Mutational analysis of a minibinder against DNA topoisomerase III

The target was DNA topoisomerase III from an Acidobacteriota bacterium, possibly a single domain of it.

Target sequence: MTNIKKSKTNLGVCPKCNKGLIVDNPKAYSCNGWKSGCDFVVWKVISSKTISKQHVRMLLRQGCTELIRGFKSRNGRSFNACLKLDKQLKIVFHFPEREQAPSTPAVILGDCPLCDQGRVLENKRGFGCDRWKQGCPFVIWKKVAQKEITVEIAEELLINGQTGELNGFINKKGETFSTCLMFDRNYKVVFSRSQETS

Starting binder sequence: SRFFDEIFEEFAEQEDPEEFLEKMKKKLKENEGENAEEIAKIIGMVFYGFMLGDEDPEFYDGLSPELMEYALDFYVKLKEAIKKRQ

Modelled complex:
């Protein structure tokens, strides 16, 4: 019975290889199957916060910790987060309180033309697809060549794929010009062909 | 990071967030490596957060600690670059 490394160094079965044990090492909690190629690790210090054995046990049992207070980014921003294992069993931050929506209702403009799965919402600086976390890059910015793009203009783009002629654009030289807006093949907002150089 | 510093120097020449995003995508293809997909995700999240006006770290749900540091730093630099051009 060789138990020199007591039970406090064994935190549970490794979720990645399902054979090794997670042990307490100087800088990390890691799988003792590393010689067989397992690279599962939980670093002991994450964003200036020391991660406890109990947090690791929660990760191994249920895939997520309770809210941990007092993380600090390198830029000095303080924040509170859960730690979570993603599908690749890497440690990520999870913000459960963020999922409670703000009280202000979103203005919905229509279906996203790029991904067909999201909806285009009005936001502070643009009209964007609500599936951006799933990788949809669709956006109509509210400023184009210094012109404010209104909800009405954005809706015209979404319905017709183009606008009529709009006034009040300002180029880099400070000169006012008029043009139509349209989507290109990648659903990016571009000026009409009448914007070819003179 | 040197990668992000170089991108911000080129951003100073762009007034339009979409043009900047396209230059960054082109730079990612030129520097295609093991992390290109994750870097593209951070860039997208930072630009979308900028569209929302959302400065909170809580916006970057689901990022690893290292990637969140890049996102927070990039957001600050993007905001400063745009402010200096106005």

Nothing was measured experimentally, and all structures and effects on binding are computational predictions.

1. The binder mutations D56A and E69R together gave a large predicted loss, and no reliable complex could be modelled. Loop residue Asp56 had formed a salt bridge with the target's Arg77, while Glu69 in helix 4 had lain against target Ser73 and Arg74, hydrogen-bonding to the latter's backbone. Removing one acid and reversing the charge of another probably suited this basic patch poorly.

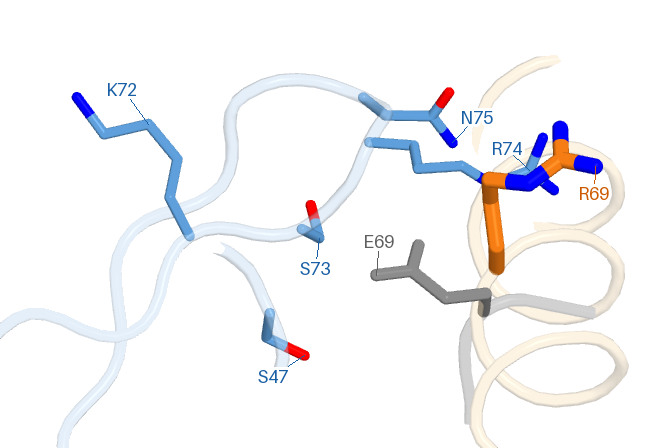
E69R near target Ser73 and Arg74, overlaid on the earlier pose, with the old side chain gray, the new one orange and target residues blue. Here and below, any dashes link polar atoms that lie close in one sampled model; the text counts only contacts that most of the models share.

2. With L52I and L72A, predicted affinity was far lower than for the starting design. Leu52 in helix 3 had touched the target's Asn123, and Leu72 in helix 4 its Ser73. Altered branching or lost bulk may have loosened the packing, but the mutant's placement was too uncertain to tell.

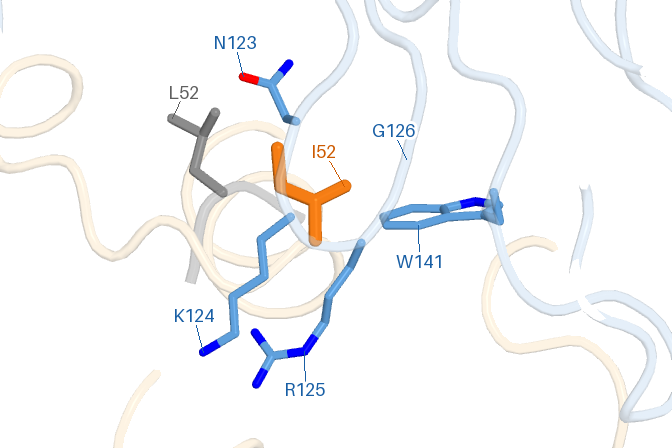
L52I near target Asn123 and Trp141, overlaid on the earlier pose.

3. Combining M51Y, G62Y and V76N was expected to hurt severely and left the binding mode unresolved. Met51 had rested on target Arg125 and Trp141, Gly62 had paired backbone to backbone with target Phe93, and Val76 had only grazed target Asn75. A bulky ring might fit poorly in place of either the flexible methionine or the loop glycine.

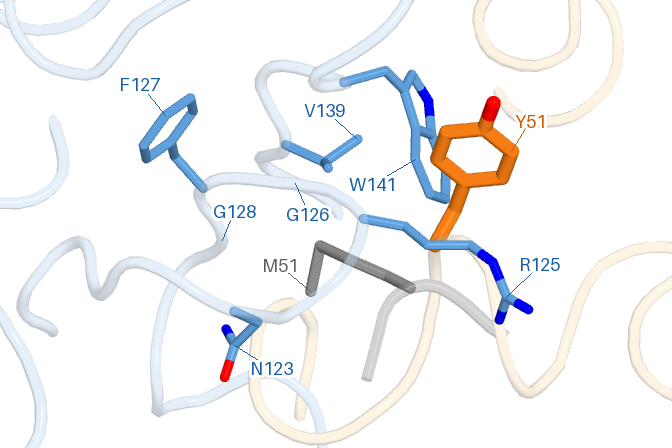
M51Y near target Arg125 and Trp141, overlaid on the earlier pose.

4. The mutant carrying Y48N, D61R and L63R also showed a large predicted loss, with no dependable pose. Tyr48 in helix 3 had covered the target's Trp132. In the following loop, Asp61 had hydrogen-bonded to target His94 and the Phe95 backbone, and Leu63 to the Phe93 backbone. Asparagine offers little nonpolar surface and arginine cannot replace an acid as an acceptor, so several losses may have coincided.

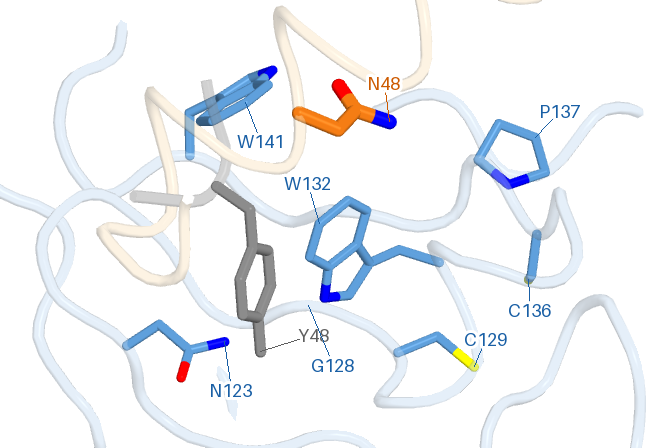
Y48N with target Trp132, Pro137 and Trp141.

5. For E22D, G44Q and L52F together, predicted affinity was higher. Positions 22 and 44 had lacked stable contacts, but Asp22 in helix 2 now formed a salt bridge with target Lys188, and Gln44 in helix 3 hydrogen-bonded to the target's Gly135 backbone. Phe52 kept leucine's contact with target Asn123, reached Gly128, Trp132, Val139 and Trp141, and bonded backbone to backbone with Lys124. The ring appeared to fill a hydrophobic pocket, although its contribution was not isolated. All three mutations were carried forward in the best design so far.

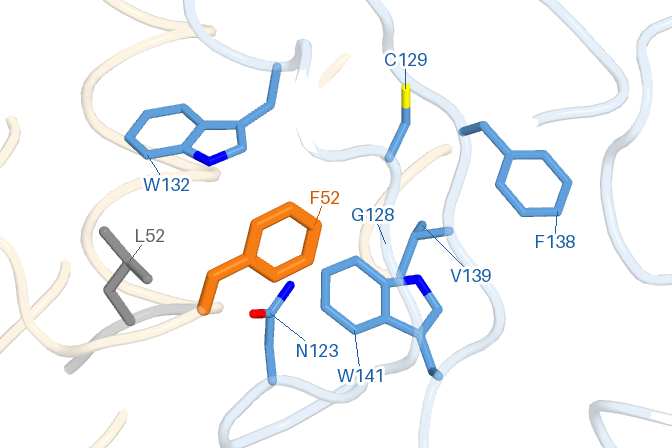
L52F among target Asn123, Gly128, Trp132, Val139 and Trp141.

6. Adding E15W, Q44T and F47N was predicted to be damaging. Binder Glu15 had touched target Lys172, whereas tryptophan found no lasting partner. Thr44, probably too short, lost the hydrogen bond to target Gly135, and Asn47 gave up the phenylalanine's contact with target Trp141. The design was left unchanged.

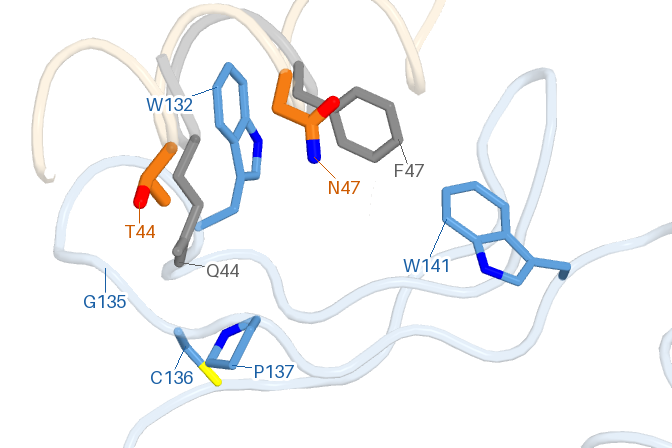
Q44T and F47N near target Trp132, Gly135 and Trp141.

7. F52N with P65M produced a large predicted loss, and the binder could not be placed reliably. A small polar amide would be a poor filling for the pocket that Phe52 had occupied. Pro65 had met target Ile46 and Phe93, and replacing it may also have loosened the start of helix 4.

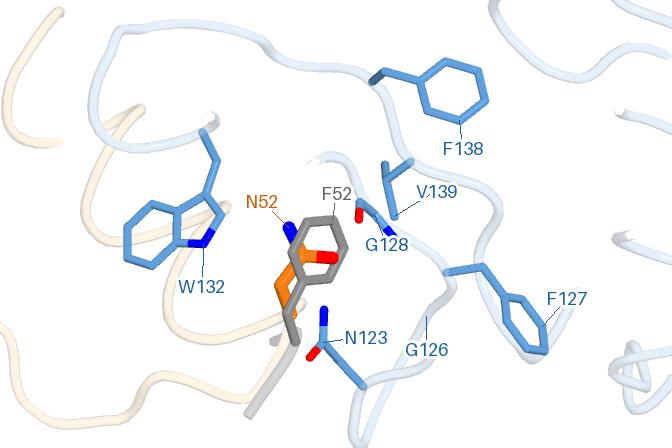
F52N among target Asn123, Gly128, Trp132 and Val139.

8. The pair D16E and Y48L was predicted to be advantageous. Loop residue Asp16 had no persistent contact, but the longer glutamate hydrogen-bonded to the target's Ala145 backbone. Leu48 retained the tyrosine's contacts with target Trp132, Pro137 and Trp141 while losing its hydrogen bond to the Pro137 backbone, suggesting that nonpolar surface mattered more here than the hydroxyl. Nearby, binder Met51 gained a backbone pairing with target Arg125. Both mutations were kept, making this the best design so far.

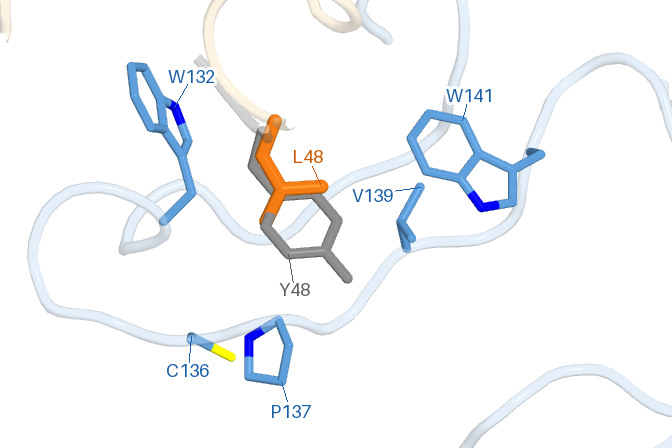
Y48L against target Trp132, Pro137 and Trp141.

9. D61E and L63A together lowered predicted affinity. Glu61 preserved the hydrogen bonds to target His94 and Phe95 and added a salt bridge with Lys84, while Ala63 kept the backbone pairing with target Phe93. Although binder Met45 lost touch with target Trp132, the contacts offered no clear explanation. Neither mutation was retained.

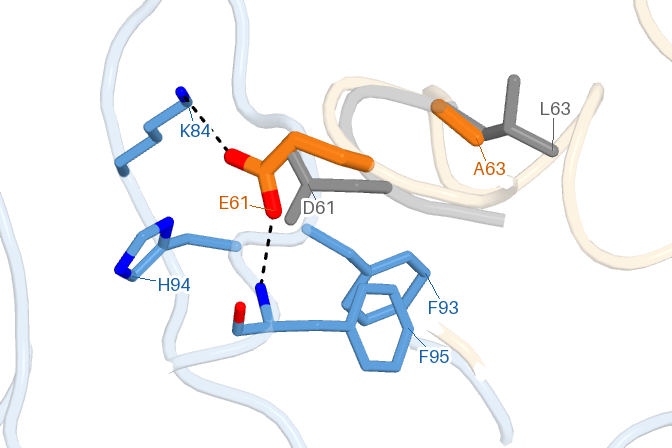
D61E and L63A beside target Lys84, Phe93, His94 and Phe95.

10. Introducing F52V, E58L and Y75N was expected to hurt greatly. Val52 still touched target Asn123 and Trp132 but no longer reached Gly128, Val139 or Trp141, and the backbone bond to Lys124 disappeared. Asn75 in binder helix 4 lost the tyrosine's contact with target Arg77. Leu58 added target Phe79 to its existing neighbour Phe95, apparently too little to compensate for an underfilled pocket and the missing tyrosine.

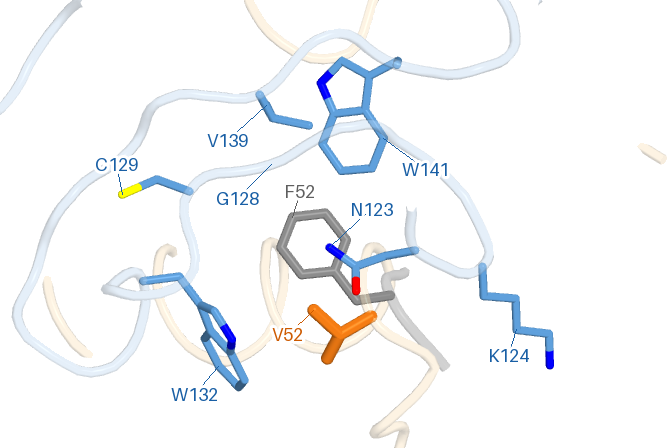
F52V among target Asn123, Trp132, Val139 and Trp141.

11. Predicted affinity fell sharply with E16I and P17M. Ile16, lacking a polar side chain, lost the hydrogen bond to the target's Ala145 backbone. Met17 lay against target Trp141 as proline had, so any cost at that position may have come from a less rigid start to helix 2.

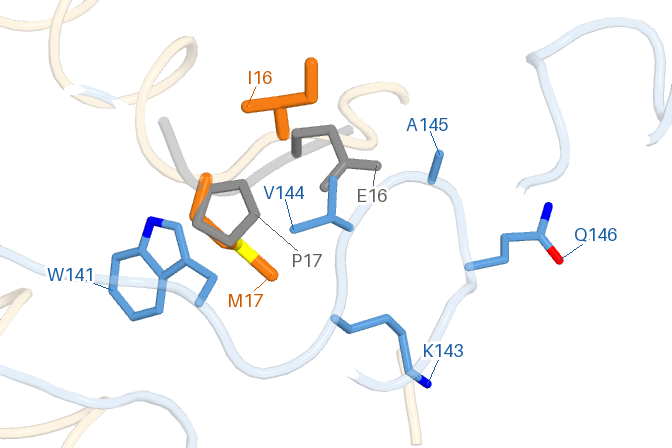
E16I and P17M near target Trp141 and Ala145.

12. The combination of D61Y and D73L was predicted to be highly damaging. Tyr61 lost the aspartate's hydrogen bonds to target His94 and Phe95, and Leu73 lost only a marginal contact with target Asn75. The binder shifted, breaking the backbone pairing of its Gly62 and Leu63 with target Phe93, despite a new salt bridge from binder Asp56 to target Lys133. An acid at position 61 plausibly helped hold this loop in register.

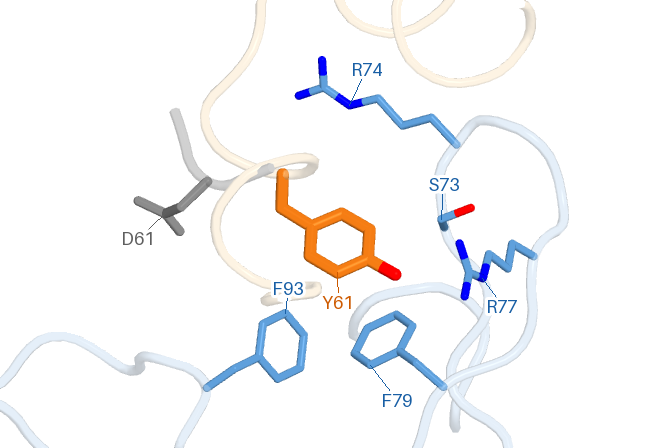
D61Y with target Arg77, Phe79 and Phe93, the old binder overlaid on the new pose.

13. E18K, E19A and E69L brought a large predicted loss. In helix 2, Glu18 had hydrogen-bonded to target Trp141 and formed a salt bridge with Lys188, while Glu19 had paired with target Lys172. All of these bonds vanished, and Lys18 placed a positive charge beside Lys188. Leu69 stayed against target Ser73 and Arg74 but lost the hydrogen bond to the Arg74 backbone. Charge complementarity therefore seemed important.

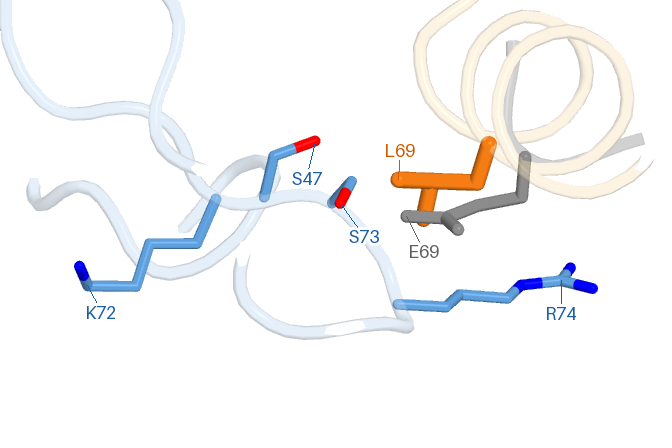
E69L beside target Ser73 and Arg74.

14. With E18I and Q44I, predicted affinity was again much lower. Ile18 still touched target Lys188 but could form neither the salt bridge nor the hydrogen bond to Trp141, and Ile44 lost contact with target Gly135 and Pro137. Binder Phe52 also parted from target Trp141. Nonpolar bulk appeared to be no substitute for these polar groups.

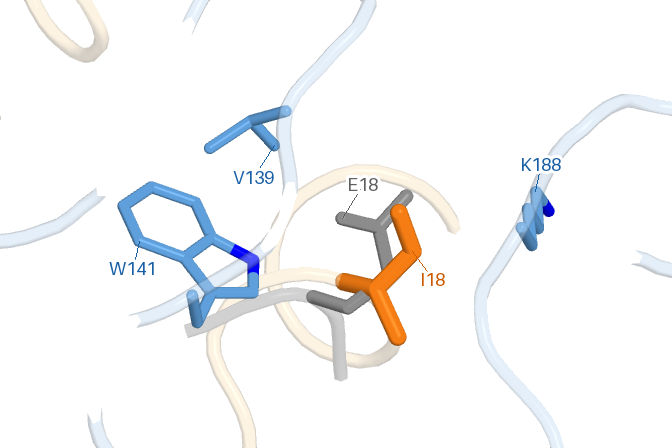
E18I near target Val139, Trp141 and Lys188.

15. The mutant with E18G, M51I and D73P was expected to bind far more weakly. Gly18 lost the glutamate's polar bonds and scarcely reached target Lys188. Ile51 kept its contacts with target Arg125 and Trp141 and added Val139, but lost a hydrogen bond to Arg125. Pro73 remained at the margin near target Asn75. Glycine and proline both tend to destabilize helices, which may have compounded the losses.

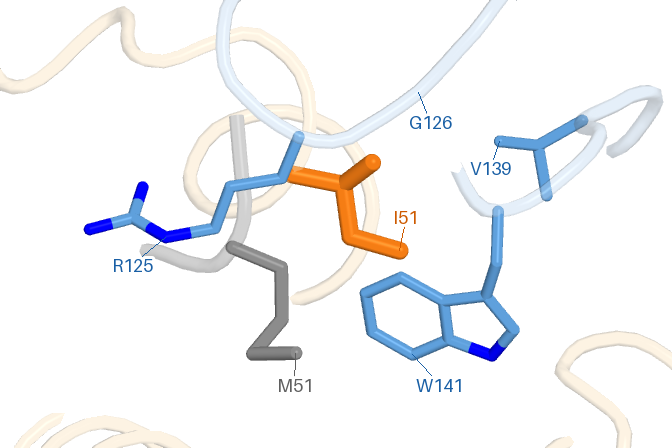
M51I against target Arg125, Val139 and Trp141.

16. D54E and F59W were predicted to be tolerated, with essentially no change in binding. Both loop residues kept their partners, Glu54 touching target Trp132 and Trp59 lying against Trp132 and Lys133. The larger side chains seemingly added little, and they were not adopted.

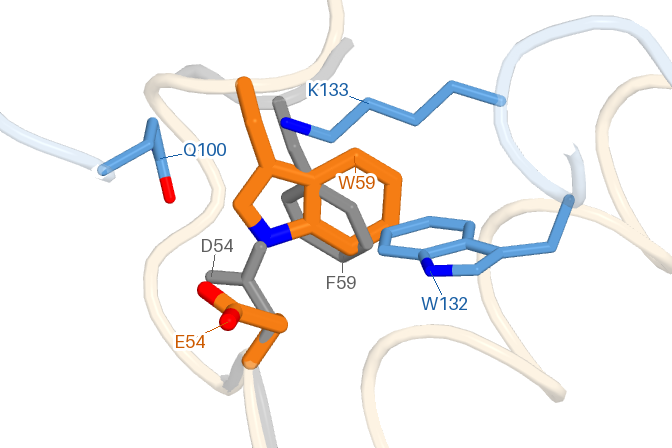
D54E and F59W near target Trp132 and Lys133.

17. F59I, D61E and V76D left predicted affinity about the same. Ile59 kept target Trp132 but lost Lys133. Glu61 again preserved its hydrogen bonds and reached target Lys84, and Asp76 replaced a slight contact with target Asn75 by a salt bridge to Arg77. These gains may have offset lost packing, and none of the mutations was kept. The tolerance of D61E here pointed to L63A as the likelier liability in mutant 9, without proving it.

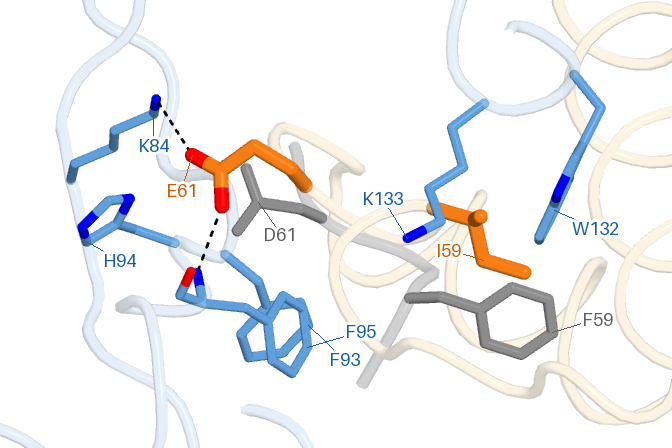
D61E and F59I with target Lys84, His94, Phe95, Trp132 and Lys133.

The best design overall was mutant 8, carrying D16E, E22D, G44Q, Y48L and L52F. Its interface was modelled with confidence, and its predicted affinity was far higher than that of the starting design.

Final binder sequence: SRFFDEIFEEFAEQEEPEEFLDKMKKKLKENEGENAEEIAKIIQMVFLGFMFGDEDPEFYDGLSPELMEYALDFYVKLKEAIKKRQ

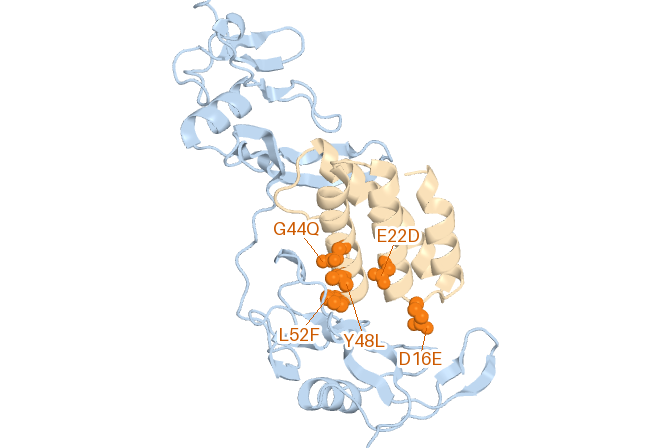
The final complex, with the target pale blue, the binder pale orange and side chains that differ from the start as orange spheres.

Because mutations were always made in groups, preferences at single positions remain inferences. The predictions favored a hydrophobic face on binder helix 3 against target Trp132 and Trp141, with phenylalanine at 52, leucine at 48, and Phe47 and Met51 retained. Around it they favored polar side chains long enough to reach the target backbone, namely Glu16 and Gln44, and acids at 18, 19 and 22 facing target Lys172 and Lys188. Along target Phe93 to Phe95, they favored an acid at binder position 61 followed by Gly62 and Leu63, with Pro65, Glu69, Leu72 and Tyr75 preserved in helix 4. Positions 54, 59 and 76 accepted the changes to glutamate, tryptophan or isoleucine, and aspartate, respectively. The predictions argued against small or polar residues at 52, against replacing the bonded acids or Gln44 with nonpolar or basic residues, and against introducing helix-breaking residues.